A lone tyrosine, the only aromatic residue at the site, sits on a helical stretch of this target, a VRR-NUC domain-containing protein from Leptotrichiaceae. Around it lie aliphatic side chains, a lysine and an aspartate, with a short strand alongside.

Target sequence: MNEKSLENKIKKHLKDNKHYYIKTHGSVFGKAGVPDLVACIDGKFIGIELKNPNGKGKISKLQIYNLDAILQSGGCTLLTDNYGDYIDFYNEITKKN

Starting antibody Fv: VH: QVQLQQSGAEVKKPGESLKISCEASGYNFADYHIGWVRQMPGKGLEWMGIINDGIGFIRYSPPFQGQVTITADRSITTAYLEWSSLKASDTAMYYCARGLLEDHPSSLAPWGQGTLVTVSS VL: DIQMTQSPDSLAVSLGERATINCESSQTVQFPEIKVNFLAWYQQKPGQPPKLLISWADERASGVPDRFSGSGSGTSFTLTISSLQAEDVAVYYCQQFRVLPQTFGQGTRLEIK

Every structure and every effect on binding described here came from computation, and none was measured. Numbering runs sequentially along each chain and follows no antibody scheme. Each mutant was built on the running best, initially the starting Fv, and compared with it.

The first mutant made two replacements in light-chain CDR-L1, P to I at position 32 and E to V at position 33. The proline had rested on target L71. The glutamate had lain against target L78 and L79, hydrogen bonding to T77 and the L79 backbone. There was reason to expect weaker binding from this pair. The model gave no reliable placement for the mutant, so its contacts were unknown. Valine cannot make the glutamate's side-chain hydrogen bonds, and losing proline may have loosened the loop, but the two effects could not be separated.

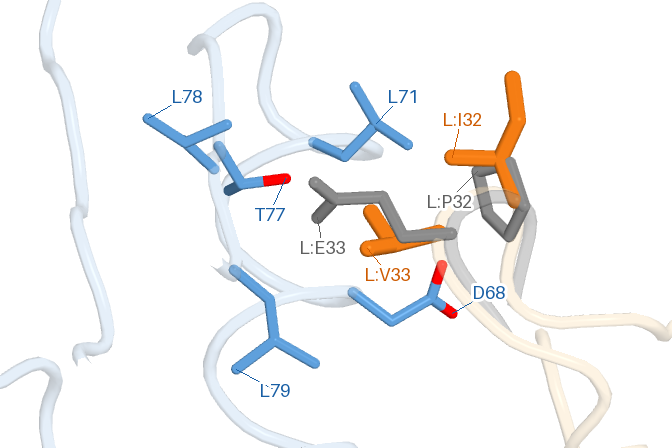
Light-chain P to I at position 32 and E to V at position 33 near target D68, L71, T77, L78 and L79, with old side chains gray, new ones orange and target residues blue. Dashes in these pictures mark polar contacts in a single prediction; the description keeps to bonds found in a majority of the models.

The next mutant combined light-chain P to I at position 32 with F to N at position 38, also in CDR-L1. The proline had touched target L71, and the phenylalanine had packed against target Y65 and D68. With these in the binder, predicted affinity fell sharply. No dependable pose emerged. A small polar amide would probably cover the target's tyrosine poorly, although the proline replacement could also have contributed.

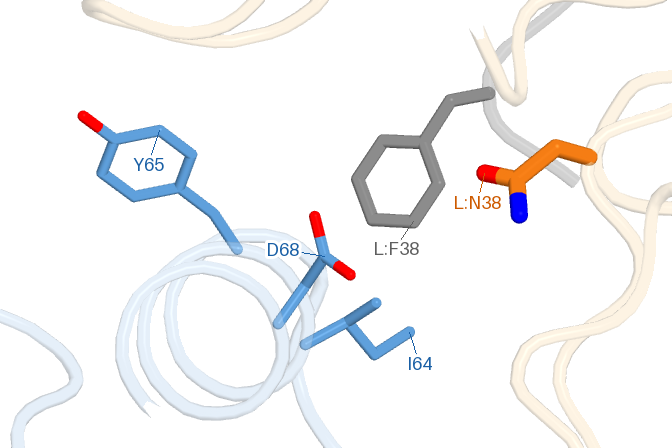
Light-chain F to N at position 38, with target I64, Y65 and D68.

Light-chain F to I at position 38 was then tried alone, replacing the same ring against target Y65 and D68. This variant was predicted to perform far worse than the running best, and it could not be placed with confidence. Since isoleucine is also hydrophobic, greasiness alone seemed insufficient. The position probably needed the reach and flat face of a ring.

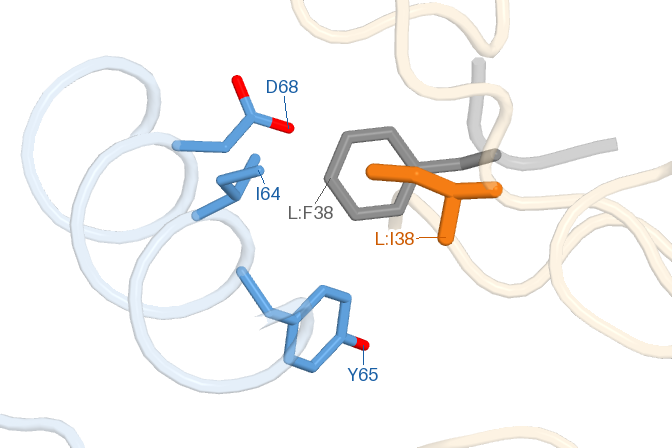
Light-chain F to I at position 38, with target I64, Y65 and D68.

Another mutant paired heavy-chain D to P at position 53, in CDR-H2, with light-chain V to D at position 36, in CDR-L1. The aspartate had made no consistent target contact, while the valine had touched target K61 and I64. Under these replacements, modelled binding was much worse, and the pose was uncertain. A carboxylate beside target I64 could be costly to strip of water, even with a lysine nearby. The new proline might also have distorted its own loop.

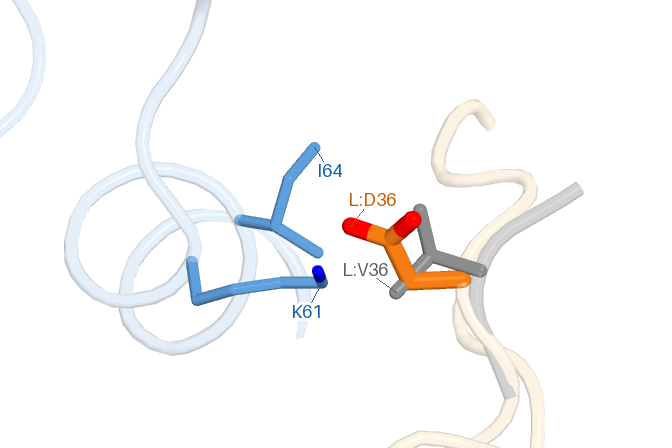
Light-chain V to D at position 36, overlaid on the earlier design's pose, with target K61 and I64.

Next came heavy-chain P to L at position 105, in CDR-H3, with light-chain R to L at position 98, in CDR-L3. The proline had only grazed target Y65, whereas the arginine had packed against target D68 and formed a salt bridge with it. In silico, the pair lowered affinity greatly. There was no trustworthy structure to inspect. Loss of the charge pairing was a plausible cause, but a change in CDR-H3 shape could not be excluded.

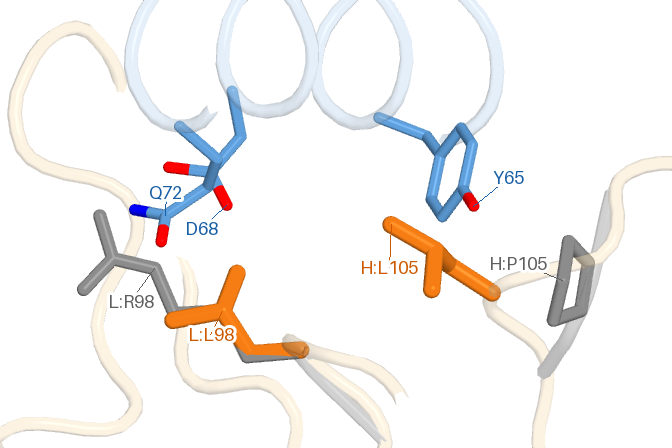
Heavy-chain P to L at position 105 and light-chain R to L at position 98, overlaid on the earlier design's pose, with target Y65, D68 and Q72.

Light-chain E to Y at position 33 changed only the residue that had lain along target T77, L78 and L79. Following this replacement, the target was expected to be bound less well than by the running best. The model did not settle on a pose. Tyrosine can hydrogen bond, but its rigid ring probably could not meet the strand as a flexible glutamate did.

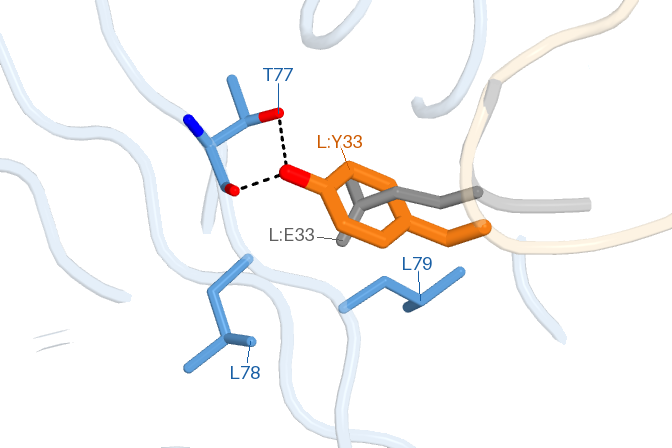
Light-chain E to Y at position 33, with target T77, L78 and L79.

Light-chain F to V at position 31 replaced a CDR-L1 ring that had spanned target I64, L67, D68 and L71. The calculation gave reason to expect much weaker binding. New contacts could not be assigned, but valine was probably too short to cover a largely hydrophobic patch spread over successive helical turns.

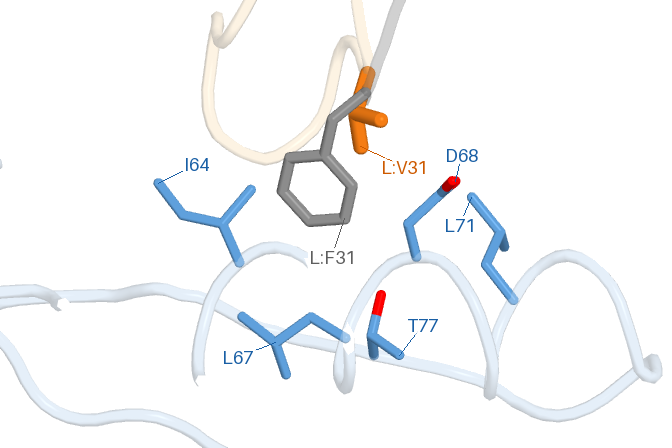
Light-chain F to V at position 31, with target I64, L67, D68, L71 and T77.

Heavy-chain H to M at position 104 altered a CDR-H3 residue that had sat against target L62 and Y65. With methionine in the binder, predicted affinity rose, and this mutant became the running best. The methionine kept both partners. Elsewhere, heavy-chain L101 picked up target K61, heavy-chain D103 met target L62, and light-chain R98 gained a backbone hydrogen bond with target Q72, while light-chain V36 lost target K61. A flexible, nonpolar side chain may have fitted the leucine and tyrosine better than the polar imidazole did, letting the loop settle closer.

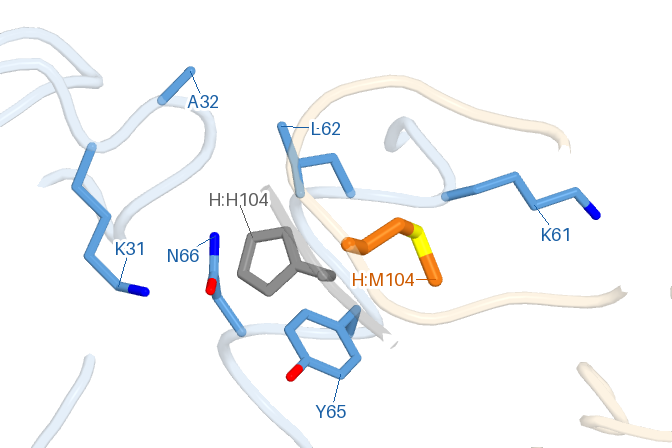
Heavy-chain H to M at position 104, with target residues including K61, L62, Y65 and N66.

On that background, heavy-chain D to G at position 103 was combined with light-chain I to A at position 34. The aspartate had packed against target L62, and the isoleucine against target I64 and L79. The variant outperformed the running best in the prediction, and both replacements were carried forward. Each smaller residue only brushed its former partners, while light-chain R98 gained packing against target Q72. These contacts did not readily explain the gain. Removing a charge beside a leucine or relieving crowding might have helped, but neither replacement was tested alone.

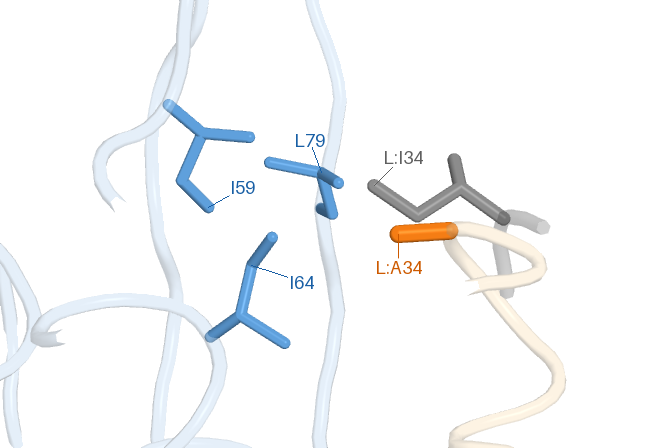
Light-chain I to A at position 34, with target I59, I64 and L79.

Light-chain E to K at position 33 reversed the charge of the residue that had packed along target L78 and L79 and hydrogen bonded to T77 and the L79 backbone. Under this replacement, computed binding was worse. The lysine made only glancing contact with target T77 and L79. Light-chain F31 also lost target L71, and light-chain R98 lost its packing against target Q72. Lysine's side chain cannot accept hydrogen bonds, and taken with the valine and tyrosine mutants, this suggested that the strand preferred an acceptor of glutamate's shape.

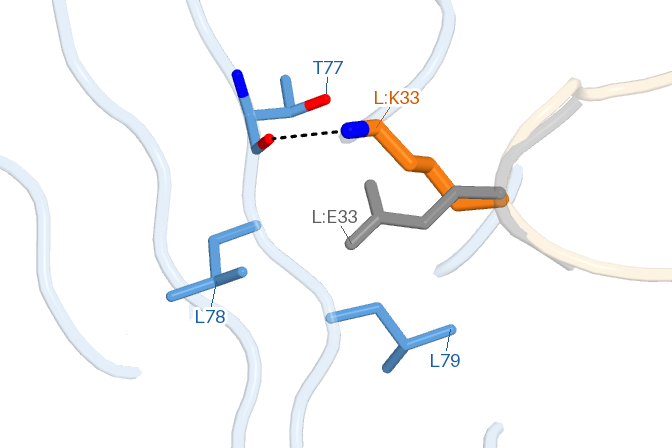
Light-chain E to K at position 33, with target T77, L78 and L79.

Two prolines were exchanged next, with heavy-chain P to K at position 105 and light-chain P to G at position 32. In the running best they had rested on target Y65 and L71, respectively. Following these replacements, the target was predicted to be bound far less well. No convincing pose was found. Proline both offers a nonpolar surface and restrains the backbone, so either loop may have lost packing and rigidity together.

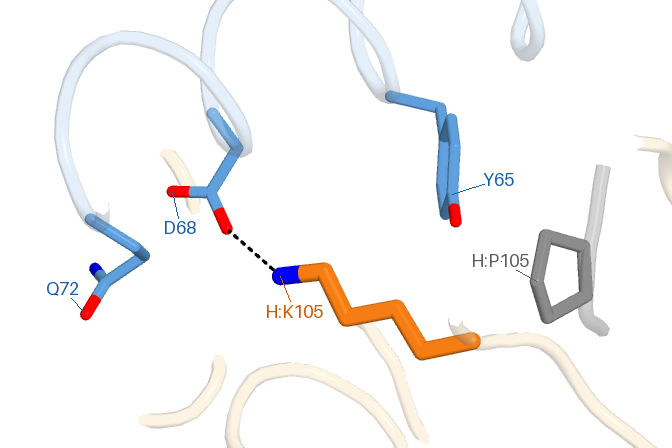
Heavy-chain P to K at position 105, with target Y65, D68 and Q72.

Heavy-chain L to E at position 101, in CDR-H3, was then paired with light-chain F to Y at position 31. The leucine had touched target K61, and the phenylalanine had covered target I64, L67, D68 and L71. There was reason to expect stronger binding, and the double mutant became the running best. The tyrosine kept all of the ring's partners and added a hydrogen bond to target T77, while light-chain E33 gave up its own bond to that threonine. The new glutamate still packed against target K61, though no salt bridge was seen. Heavy-chain M104 also reached target K61, and light-chain F38 reached target I64. The gain could have come from the hydroxyl, from a negative charge near the lysine, or from both.

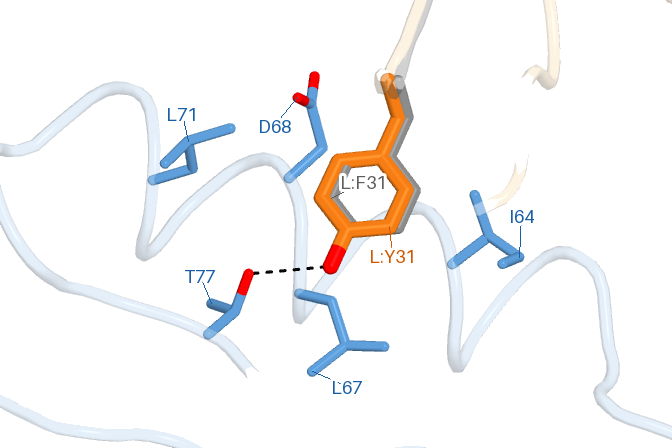
Light-chain F to Y at position 31, with target I64, L67, D68, L71 and T77.

Light-chain W to D at position 56 replaced a CDR-L2 indole that had lain against target K61. When aspartate went into the binder, modelled affinity fell. It did form a salt bridge with that lysine, and target I64 gained contact with light-chain A34 while losing light-chain F38. An exposed salt bridge often earns little because water already solvates both charges well. With light-chain E59 already paired to the lysine, covering its hydrocarbon stem was probably worth more than another acid.

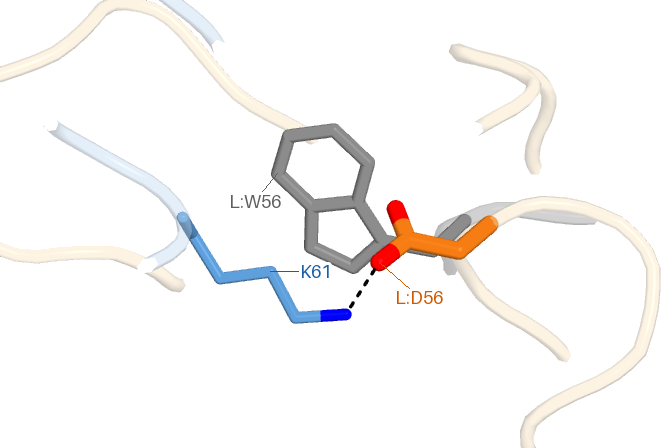
Light-chain W to D at position 56, with target K61.

Another mutant carried light-chain Y to L at position 31 and E to Y at position 33. The old tyrosine had covered the target's helical patch and bonded to T77, while the glutamate had held target L78 and L79, including the backbone hydrogen bond. In the model, this variant performed far worse than the running best. The leucine touched only target D68. The new tyrosine bonded to target T77 and packed against L79, but the L78 contact and the backbone bond were gone, as was packing between light-chain R98 and target Q72. Both replacements plausibly hurt, and a ring at position 33 apparently could not stand in for one at 31.

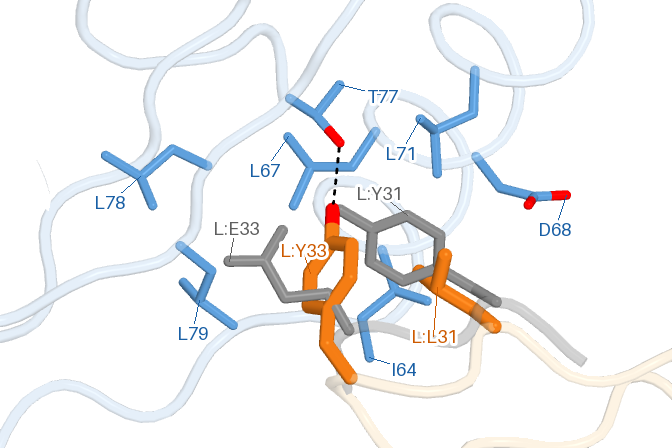
Light-chain Y to L at position 31 and E to Y at position 33, with target I64, L67, D68, L71, T77, L78 and L79.

Heavy-chain M to H at position 104 was tried with heavy-chain P to I at position 105. The methionine had contacted target K61, L62 and Y65, and the proline had rested on Y65. In silico, the pair lowered affinity. Histidine kept the same partners, but isoleucine scarcely reached the tyrosine. Light-chain E33 regained its bond to target T77, and light-chain F38 lost target I64. The result agreed with the earlier preference for methionine, although the lost proline may have shared the blame.

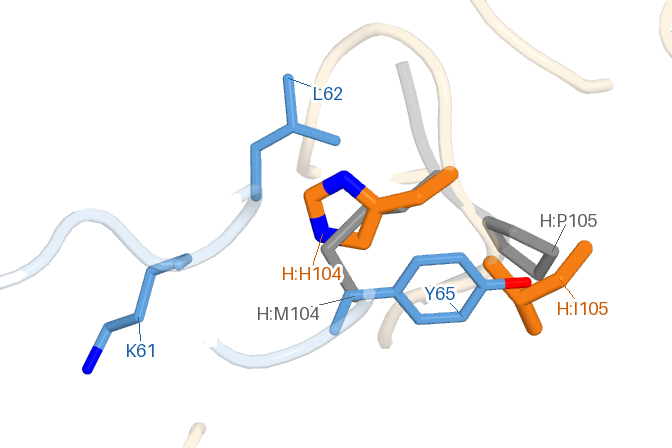
Heavy-chain M to H at position 104 and P to I at position 105, with target K61, L62 and Y65.

Heavy-chain Y to D at position 32, in CDR-H1, was combined with heavy-chain E to K at position 102, in CDR-H3. The tyrosine had made no lasting target contact, and the glutamate had only skimmed target L62. Following these replacements, the target was expected to be bound about as well as by the running best, so they were not kept. The aspartate likewise stayed clear of the target, and the lysine skimmed the same leucine. Both positions probably lay too far out for their charge to matter much.

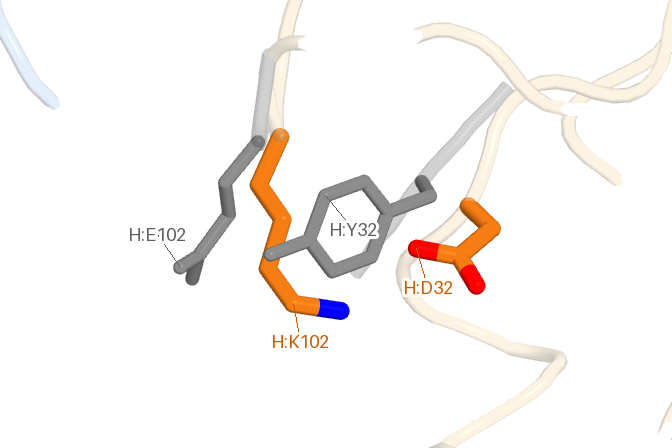
Heavy-chain Y to D at position 32 and E to K at position 102, with no target residue close enough to be drawn.

The best design overall carried heavy-chain L to E at position 101, D to G at position 103 and H to M at position 104, plus light-chain F to Y at position 31 and I to A at position 34. It was predicted to bind far better than the starting Fv, and its interface was modelled with confidence.

Its sequence: VH: QVQLQQSGAEVKKPGESLKISCEASGYNFADYHIGWVRQMPGKGLEWMGIINDGIGFIRYSPPFQGQVTITADRSITTAYLEWSSLKASDTAMYYCARGLEEGMPSSLAPWGQGTLVTVSS VL: DIQMTQSPDSLAVSLGERATINCESSQTVQYPEAKVNFLAWYQQKPGQPPKLLISWADERASGVPDRFSGSGSGTSFTLTISSLQAEDVAVYYCQQFRVLPQTFGQGTRLEIK

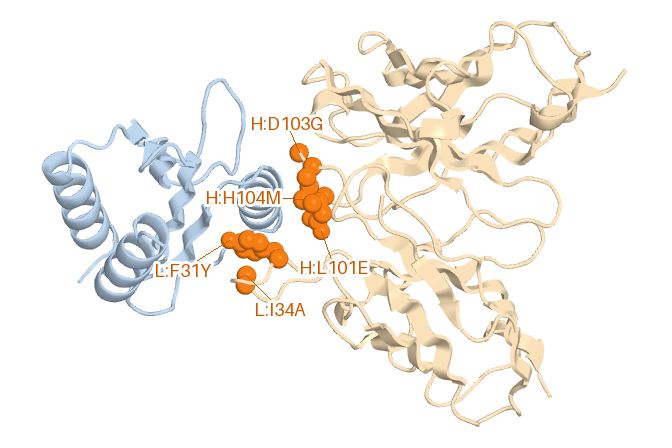
The whole final complex, with the target pale blue, the binder pale orange and the side chains that differ from the start shown as orange spheres.

For this target, the predictions favored aromatic rings against the helical face, with light-chain Y31 over target I64, L67, D68 and L71, and light-chain F38 against target I64, Y65 and D68. They favored glutamate at light-chain position 33 along the strand, and flexible, nonpolar methionine at heavy-chain position 104 against target L62 and Y65. The best design met target D68 with light-chain R98, and gave target K61 both a cover, light-chain W56, and a charge partner, light-chain E59. Small residues at heavy-chain position 103 and light-chain position 34 were favored as a pair, and heavy-chain E101 was only assessed together with light-chain Y31.

The replacements to avoid, by these predictions, were aliphatic residues for the rings at light-chain positions 31 and 38, tyrosine or lysine at light-chain position 33, and trading the light-chain tryptophan at position 56 for another salt bridge. On the less direct evidence of double mutants, the predictions also favored keeping light-chain P32, V36 and R98 and heavy-chain P105.